# Reshaping a nanobody against RadC

The starting design is a nanobody that sits with all three CDR loops against its target, the DNA repair protein RadC from Gammaproteobacteria. Every structure and effect described here is predicted by computation, not measured.

Target sequence: MKLLSELSEQELIEEAKNILYKRMLNEGKELDSPKAVRDYLHLALGEEEREVFAVIFLNNRHQVIEFEKMFFGTIDSSAVYPREIAKAALKHNSAALIIAHNHPSGDMTPSNADKQITTRIVDAMGLLDIRVLDHFIVGNDSPYSFAEHGLL

Starting nanobody: QVQLVESGGGLVQAGASLRLSCAASGSFDINYIQAMGWYRQAPGKQRELVAAIYAFTGGTNYADSVKGRFTISRDRAKNMVYLQMNSLKPEDTAVYYCNFKLQGRGGFYDSWGQGTQVTVSS

Computed backbone of the complex, before any changes:
Amino acid sequence: MKLLSELSEQELIEEAKNILYKRMLNEGKELDSPKAVRDYLHLALGEEEREVFAVIFLNNRHQVIEFEKMFFGTIDSSAVYPREIAKAALKHNSAALIIAHNHPSGDMTPSNADKQITTRIVDAMGLLDIRVLDHFIVGNDSPYSFAEHGLL
Amino acid sequence: QVQLVESGGGLVQAGASLRLSCAASGSFDINYIQAMGWYRQAPGKQRELVAAIYAFTGGTNYADSVKGRFTISRDRAKNMVYLQMNSLKPEDTAVYYCNFKLQGRGGFYDSWGQGTQVTVSS
Repeated sequence: MKLLSELSEQELIEEAKNILYKRMLNEGKELDSPKAVRDYLHLALGEEEREVFAVIFLNNRHQVIEFEKMFFGTIDSSAVYPREIAKAALKHNSAALIIAHNHPSGDMTPSNADKQITTRIVDAMGLLDIRVLDHFIVGNDSPYSFAEHGLL
Repeated sequence: QVQLVESGGGLVQAGASLRLSCAASGSFDINYIQAMGWYRQAPGKQRELVAAIYAFTGGTNYADSVKGRFTISRDRAKNMVYLQMNSLKPEDTAVYYCNFKLQGRGGFYDSWGQGTQVTVSS
């Protein structure tokens, strides 16, 4: 194990992501982990220079199974494929999802495209009995929650 | 299906407090609850959101008219939702409805209680 003074900036960032990921796995295990989820997503997606669409896969008790960055580039209905989300969810034996993407501009305001793709994903996952718990937008501040703004 | 039963309403003087309770029962999966909340409807008015708590995040949302006076809370083990109403004003007079928003196969749907009357006299 290296001393903190010996770690590069990138090594420090990766260690921080690991710490936050572990908190997300454990914190709120029986309820929710909204702080842990927000903190992890903020760090994991905050440095991305392009739009990245990611999914947190959850079991039936809403405990985290896995995090995947799934789609890259402008996020809209033609760039996000519910079929691929469904395949990944079934692979992980997931009962619920949290979806997220970043806005490289830092502005966390949902676009109409963001709202439309969210509805499409909720509808598609619902046919498979997979719940979509929230959609977070990552920008310059604490991630924006669709659910807390009545959009989900 | 979920059935919601409100209790705790009544007639009180301005400045008083009330605590509303909502008991959820019936055949439903608690993991499909998206949000829980309280709405109110005064005579001749549209039903309006009073307070909500979002199931996953635990975040809360309040109508501007009740911020700082009302507090929503839940007991997940008992499937109960509460509304603590402090510093009541005559303007708070309404029927208060418990609401659960749930995920179903065709999207979200709402379940509503029958309502409990809150009357605040001057």

Numbering is sequential along each chain. Target residues are marked as RadC's; all others are the nanobody's.

In CDR1, Asn31 and Tyr32 lie against RadC Arg131, while Gln34 hydrogen-bonds to the RadC Leu133 backbone. In CDR2, Phe56 nestles among RadC Ile98, Leu133 and Phe136, and Tyr54 and Thr57 meet RadC Glu148. CDR3 adds backbone hydrogen bonds to the target from Lys101 and Gln103, a salt bridge from Arg105, and packing from Phe108.

## 1. Mutant N31K/F108L

Problem: Does N31K/F108L reduce affinity for RadC?

Solution: No, predicted affinity increases, making this the current lead. Lys31 keeps the backbone hydrogen bond to RadC Arg131 and also reaches RadC Asn60. Leu108, like phenylalanine, touches RadC Val122 and Leu152. Either swap could be responsible.

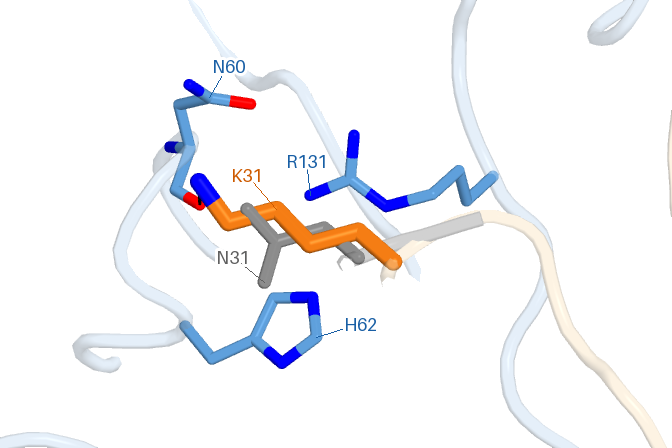
N31K beside RadC Asn60, His62 and Arg131, with the old side chain gray, the new orange and the target's residues blue. Throughout, dashed lines are the polar contacts of just the one model drawn; the text goes by what most predictions agree on, which may be fewer bonds.

## 2. Mutant G104L/L108M

Problem: What happens to binding with G104L/L108M?

Solution: It likely goes down, so the lead stands. In CDR3, Gly104 grazes RadC Gly126, whereas leucine finds no lasting partner. Met108 keeps RadC Leu152 but loses RadC Val122. Neither swap appears to add useful packing.

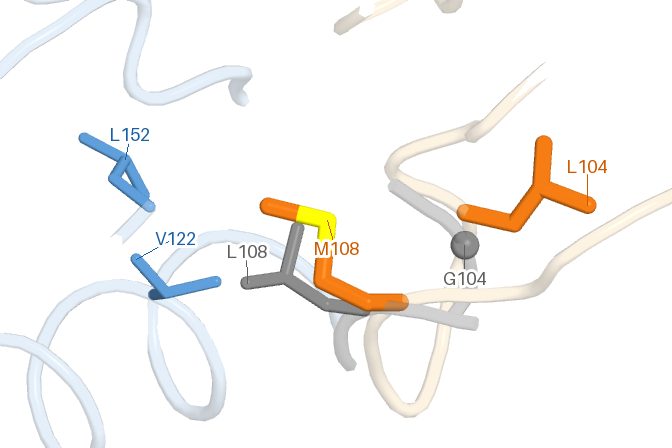
G104L and L108M with RadC Val122 and Leu152.

## 3. Mutant Q34L/Y54F

Problem: Which binds more tightly, Q34L/Y54F or the current lead?

Solution: The lead is predicted to, by far. There, Gln34 skims RadC Leu133 and Tyr54 hydrogen-bonds to the RadC Glu148 backbone. Both swaps remove polar groups, but the mutant cannot be placed reliably, leaving the cause unclear.

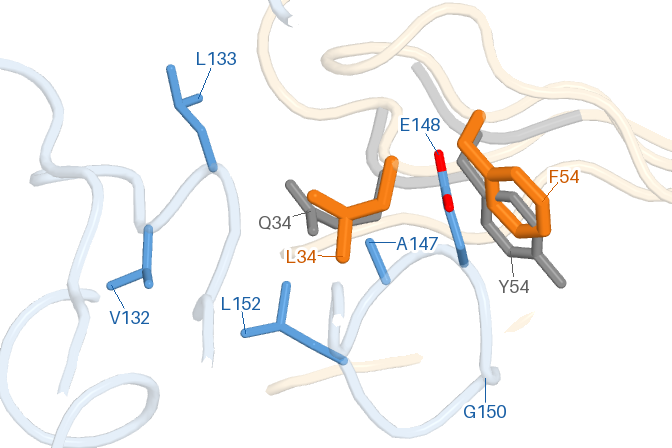
Q34L and Y54F with RadC Leu133, Ala147, Glu148 and Leu152.

## 4. Mutant K31Y/L108Y

Problem: Would you expect K31Y/L108Y to destabilise the complex?

Solution: Yes, it is likely destabilised, and both swaps are dropped. Tyr31 trades RadC Asn60 for RadC Glu30, Arg61 and His62. Tyr108 leaves RadC Leu152 and hydrogen-bonds to the RadC Val132 backbone, while Gln103 loses its bond there. Tyr32 and Tyr54 also lose hydrogen bonds, perhaps outweighing the gains.

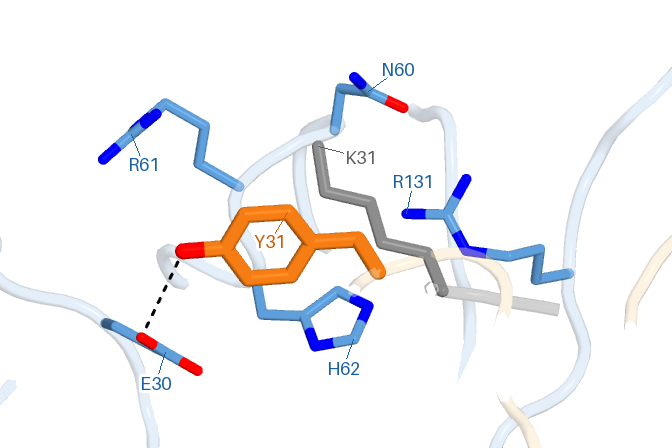
K31Y with RadC Glu30, Asn60, Arg61, His62 and Arg131.

## 5. Mutant T57V

Problem: Does T57V reduce affinity?

Solution: Yes, predicted affinity falls sharply, and threonine stays. Thr57 rests on RadC Pro34 and hydrogen-bonds to RadC Glu148. Valine is similar in size but lacks the hydroxyl, suggesting that polarity matters here, though no dependable pose confirms this.

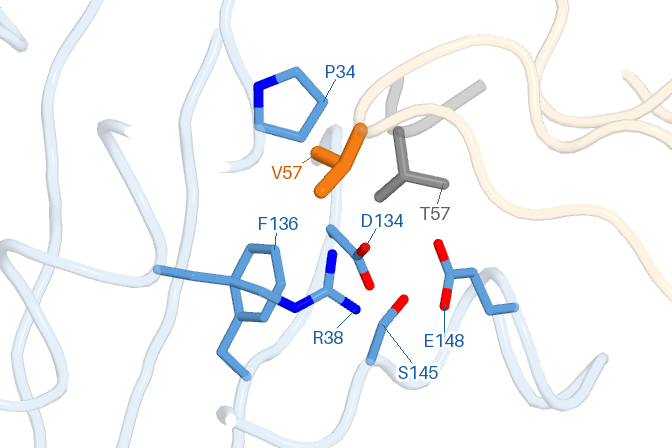
T57V laid onto the earlier design's pose, near RadC Pro34 and Glu148.

## 6. Mutant Y54L/F56L

Problem: What happens to binding with Y54L/F56L?

Solution: It likely drops steeply, so the lead is unchanged. CDR2 loses one ring lying on RadC Ala147 and Glu148, and another filling the hydrophobic patch around RadC Ile98. Poorer filling is plausible, but the pose is uncertain and the swaps' effects are entangled.

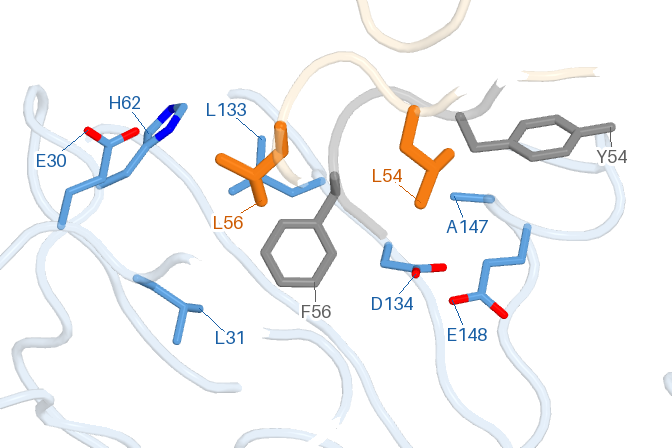
Y54L and F56L with RadC Leu31, Leu133, Ala147 and Glu148.

## 7. Mutant Y54V

Problem: Compare Y54V with the current lead: which binds more tightly?

Solution: Y54V is predicted to, and becomes the lead. Valine still touches RadC Ala147 and Glu148, without tyrosine's hydrogen bond. Gln34 now settles on RadC Leu133 and framework Leu49 on RadC His149, although Lys31 and Tyr32 lose hydrogen bonds. The smaller side chain may let the nanobody reseat itself.

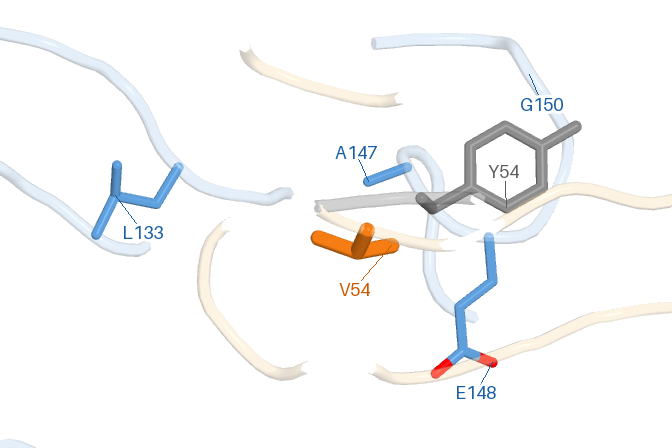
Y54V with RadC Leu133, Ala147, Glu148 and Gly150.

## 8. Mutant G59S/N61T

Problem: Would you expect G59S/N61T to destabilise the complex?

Solution: Yes, stability likely falls, and neither CDR2 swap is kept. Ser59 gains packing against RadC Glu148. However, Asn61 bonds to that residue's backbone and touches RadC His149, while Thr61 holds neither, which may be the greater loss.

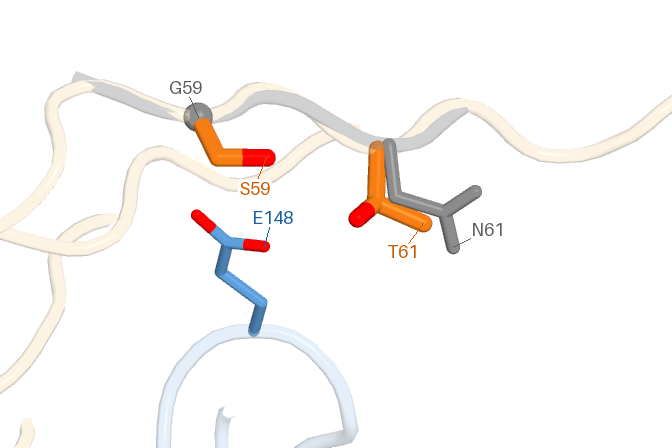
G59S and N61T near RadC Glu148, with the old binder laid onto the new pose.

## 9. Mutant G104N

Problem: Does G104N reduce affinity?

Solution: No, predicted affinity seems steady, and the lead stays. Asparagine, like glycine, only brushes RadC Gly126, so it probably contributes little.

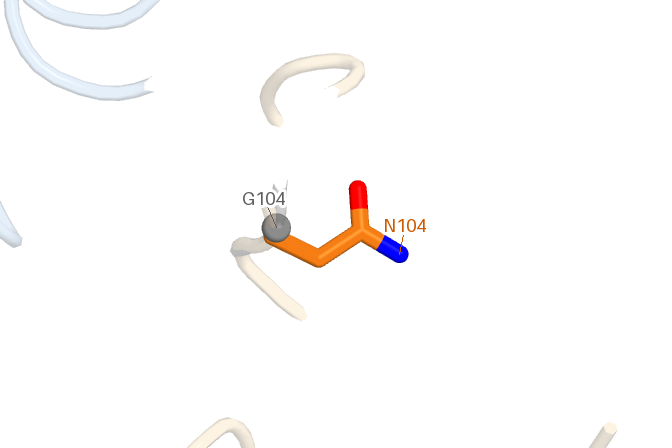
G104N, with no target residue close enough to draw.

## 10. Mutant K101R

Problem: What happens to binding with K101R?

Solution: It likely goes down, so lysine remains. Both side chains hydrogen-bond to the RadC Gly150 backbone, but only lysine also lies against that residue. Gln34, Leu49 and Asn61 lose packing too, suggesting that arginine's broader tip fits less well despite its identical charge.

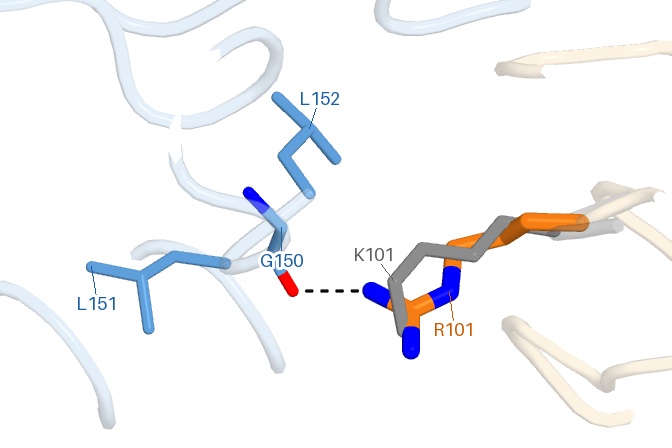
K101R with RadC Gly150, Leu151 and Leu152.

## 11. Mutant G59R/L108W

Problem: Which binds more tightly, G59R/L108W or the current lead?

Solution: The lead, by a wide predicted margin. Its Gly59 skirts RadC Pro34 and Glu148, and its Leu108 rests on RadC Leu152. Either larger replacement might crowd the interface, but no trustworthy pose emerges to show it.

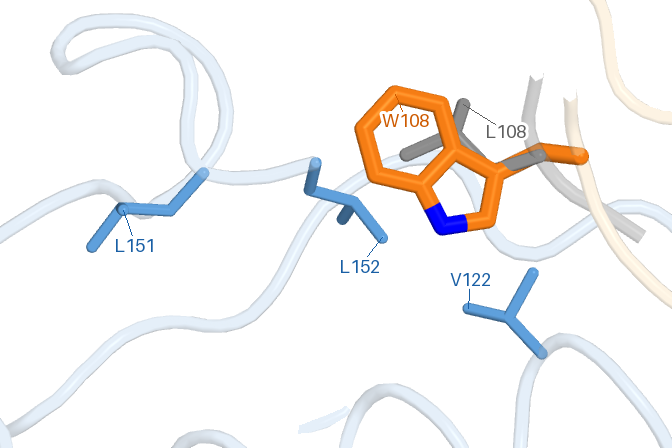
L108W with RadC Val122, Leu151 and Leu152.

## 12. Mutant Q34V/G104N

Problem: Would you expect Q34V/G104N to destabilise the complex?

Solution: No, it is likely stabilised, and both swaps carry forward. Val34 gives up glutamine's hydrogen bond but still contacts RadC Leu133 and Leu152, plausible partners for a compact hydrophobe. Asn104 remains at the fringe of RadC Gly126. Since G104N alone is neutral, Q34V probably supplies the gain.

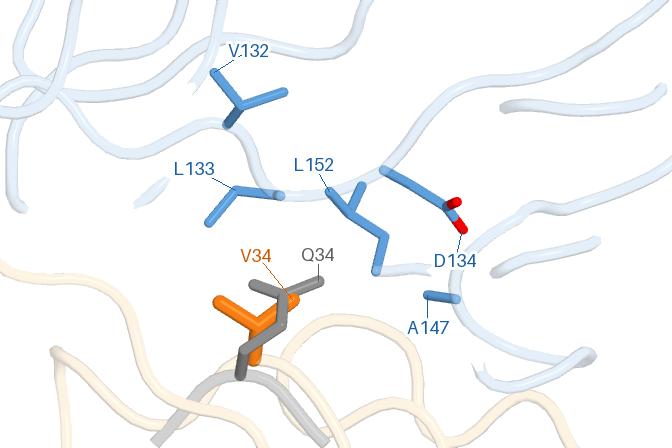
Q34V with RadC Val132, Leu133 and Leu152.

## 13. Mutant I30D/K31Q

Problem: Does I30D/K31Q reduce affinity?

Solution: No, modelled affinity is about the same, and the lead is retained. Position 30 in CDR1 has no stable target contact either way. Gln31 keeps the backbone bond to RadC Arg131 while shedding both lysine's packing and its like-charge approach, effects that may cancel.

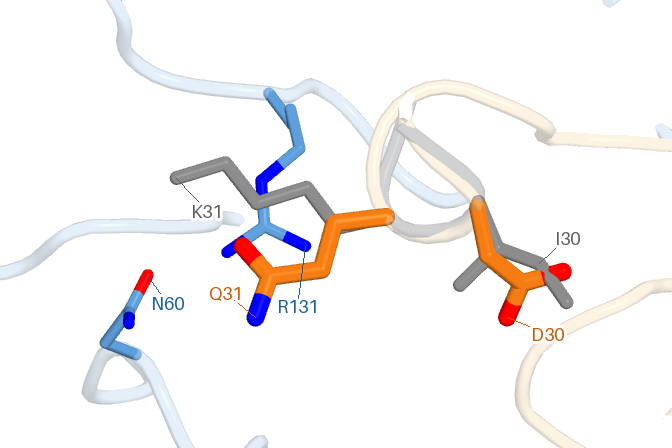
I30D and K31Q with RadC Asn60 and Arg131.

## 14. Mutant F56S/Q103N

Problem: What happens to binding with F56S/Q103N?

Solution: It likely plunges, and the mutant is set aside. Phe56 spans RadC Leu31, Leu58, His62, Ile98 and Leu133, a largely oily surface that serine should cover poorly. Shortening Gln103 could also break its bond to the RadC Val132 backbone. Without a reliable pose, both remain inferences.

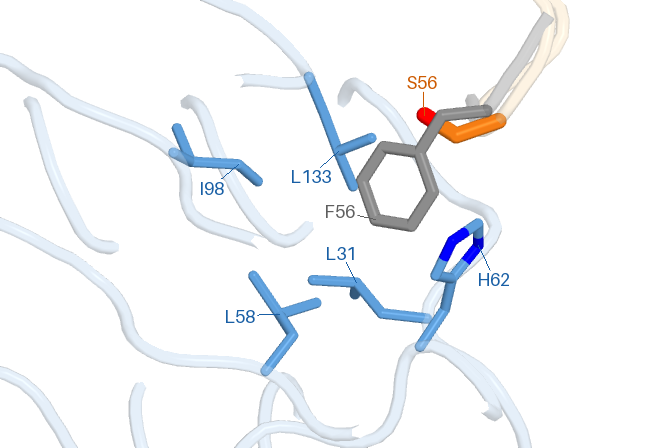
F56S laid onto the earlier design's pose, among RadC Leu31, Leu58, His62, Ile98 and Leu133.

## 15. Mutant A52T/G107M

Problem: Compare A52T/G107M with the current lead: which binds more tightly?

Solution: The lead is expected to. In CDR2, Thr52 keeps alanine's contact with RadC Glu148 and adds a bond to its backbone. In CDR3, Met107 merely grazes RadC Asp123. Lys31 loses its backbone bond and Tyr32 some packing, so a local gain may carry a distant cost.

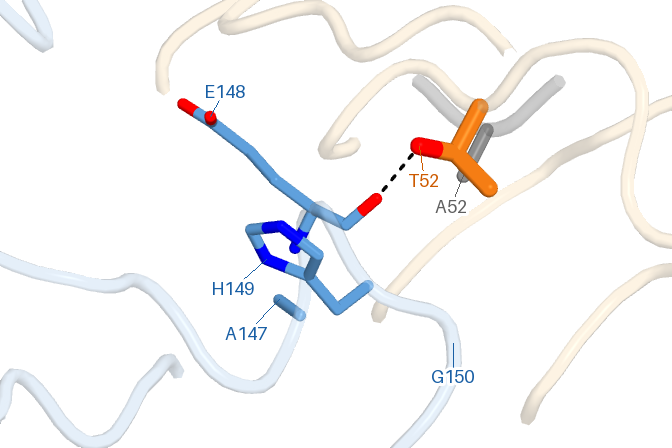
A52T with RadC Ala147, Glu148, His149 and Gly150.

## 16. Mutant F56N/L108I

Problem: Would you expect F56N/L108I to destabilise the complex?

Solution: Yes, it is likely much less stable, so the lead holds. Of phenylalanine's partners, Asn56 retains only RadC Leu133. Ile108 keeps RadC Leu152 and adds RadC Val122, making the uncovered hydrophobic patch the likelier cause, though neither swap is tested alone.

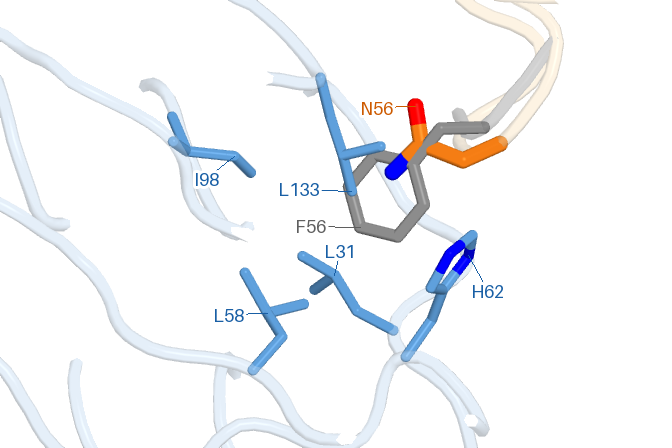
F56N with RadC Leu31, Leu58, His62, Ile98 and Leu133.

## 17. Mutant T57F/N61E

Problem: Does T57F/N61E reduce affinity?

Solution: Yes, predicted affinity decreases greatly, and neither swap is adopted. Phe57 reaches beyond RadC Pro34 to RadC Leu31, Val37, Ile98 and Phe136. Glu61, however, loses asparagine's hydrogen bonds and brings negative charge near RadC Glu148. Repulsion, the ring's bulk or both may be responsible.

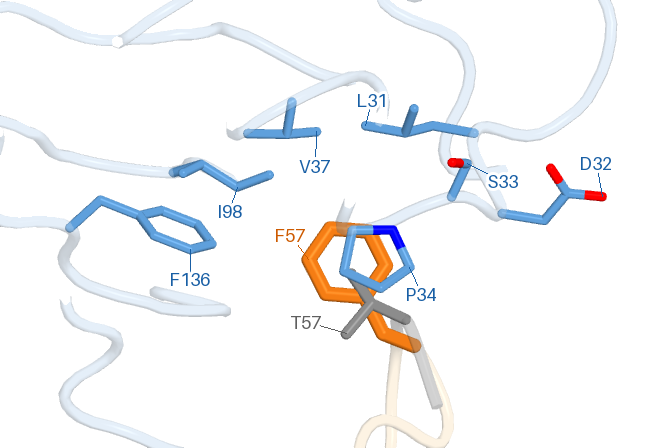
T57F with RadC Leu31, Pro34, Val37, Ile98 and Phe136.

## What RadC wants from a binder

The best design is mutant 12, which carries N31K/Q34V/Y54V/G104N/F108L and is predicted to bind far better than the start.

Final nanobody: QVQLVESGGGLVQAGASLRLSCAASGSFDIKYIVAMGWYRQAPGKQRELVAAIVAFTGGTNYADSVKGRFTISRDRAKNMVYLQMNSLKPEDTAVYYCNFKLQNRGGLYDSWGQGTQVTVSS

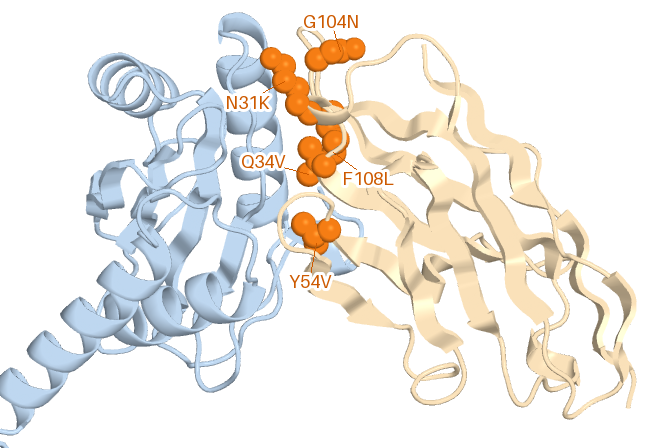
The final complex, with RadC pale blue, the nanobody pale orange and side chains differing from the start as orange spheres.

The predictions favor an aromatic Phe56 on the hydrophobic patch around RadC Ile98 and Leu133, compact valines at 34 and 54, and leucine at 108 against RadC Leu152. Around these, they favor polar side chains of particular sizes: Thr57 by RadC Pro34, Asn61 at RadC Glu148 and His149, Lys101 by RadC Gly150, and Gln103 at the RadC Val132 backbone. Tyr32 and the backbone of residue 31 hold RadC Asp129 and Arg131, while positions 30 and 104 tolerate polar swaps.

They disfavor valine at 57 and arginine at 101. On evidence from paired swaps only, they also discourage shrinking Phe56, replacing Asn61 and putting tyrosine or tryptophan at 108. Extra contacts do not reliably help when established ones are lost.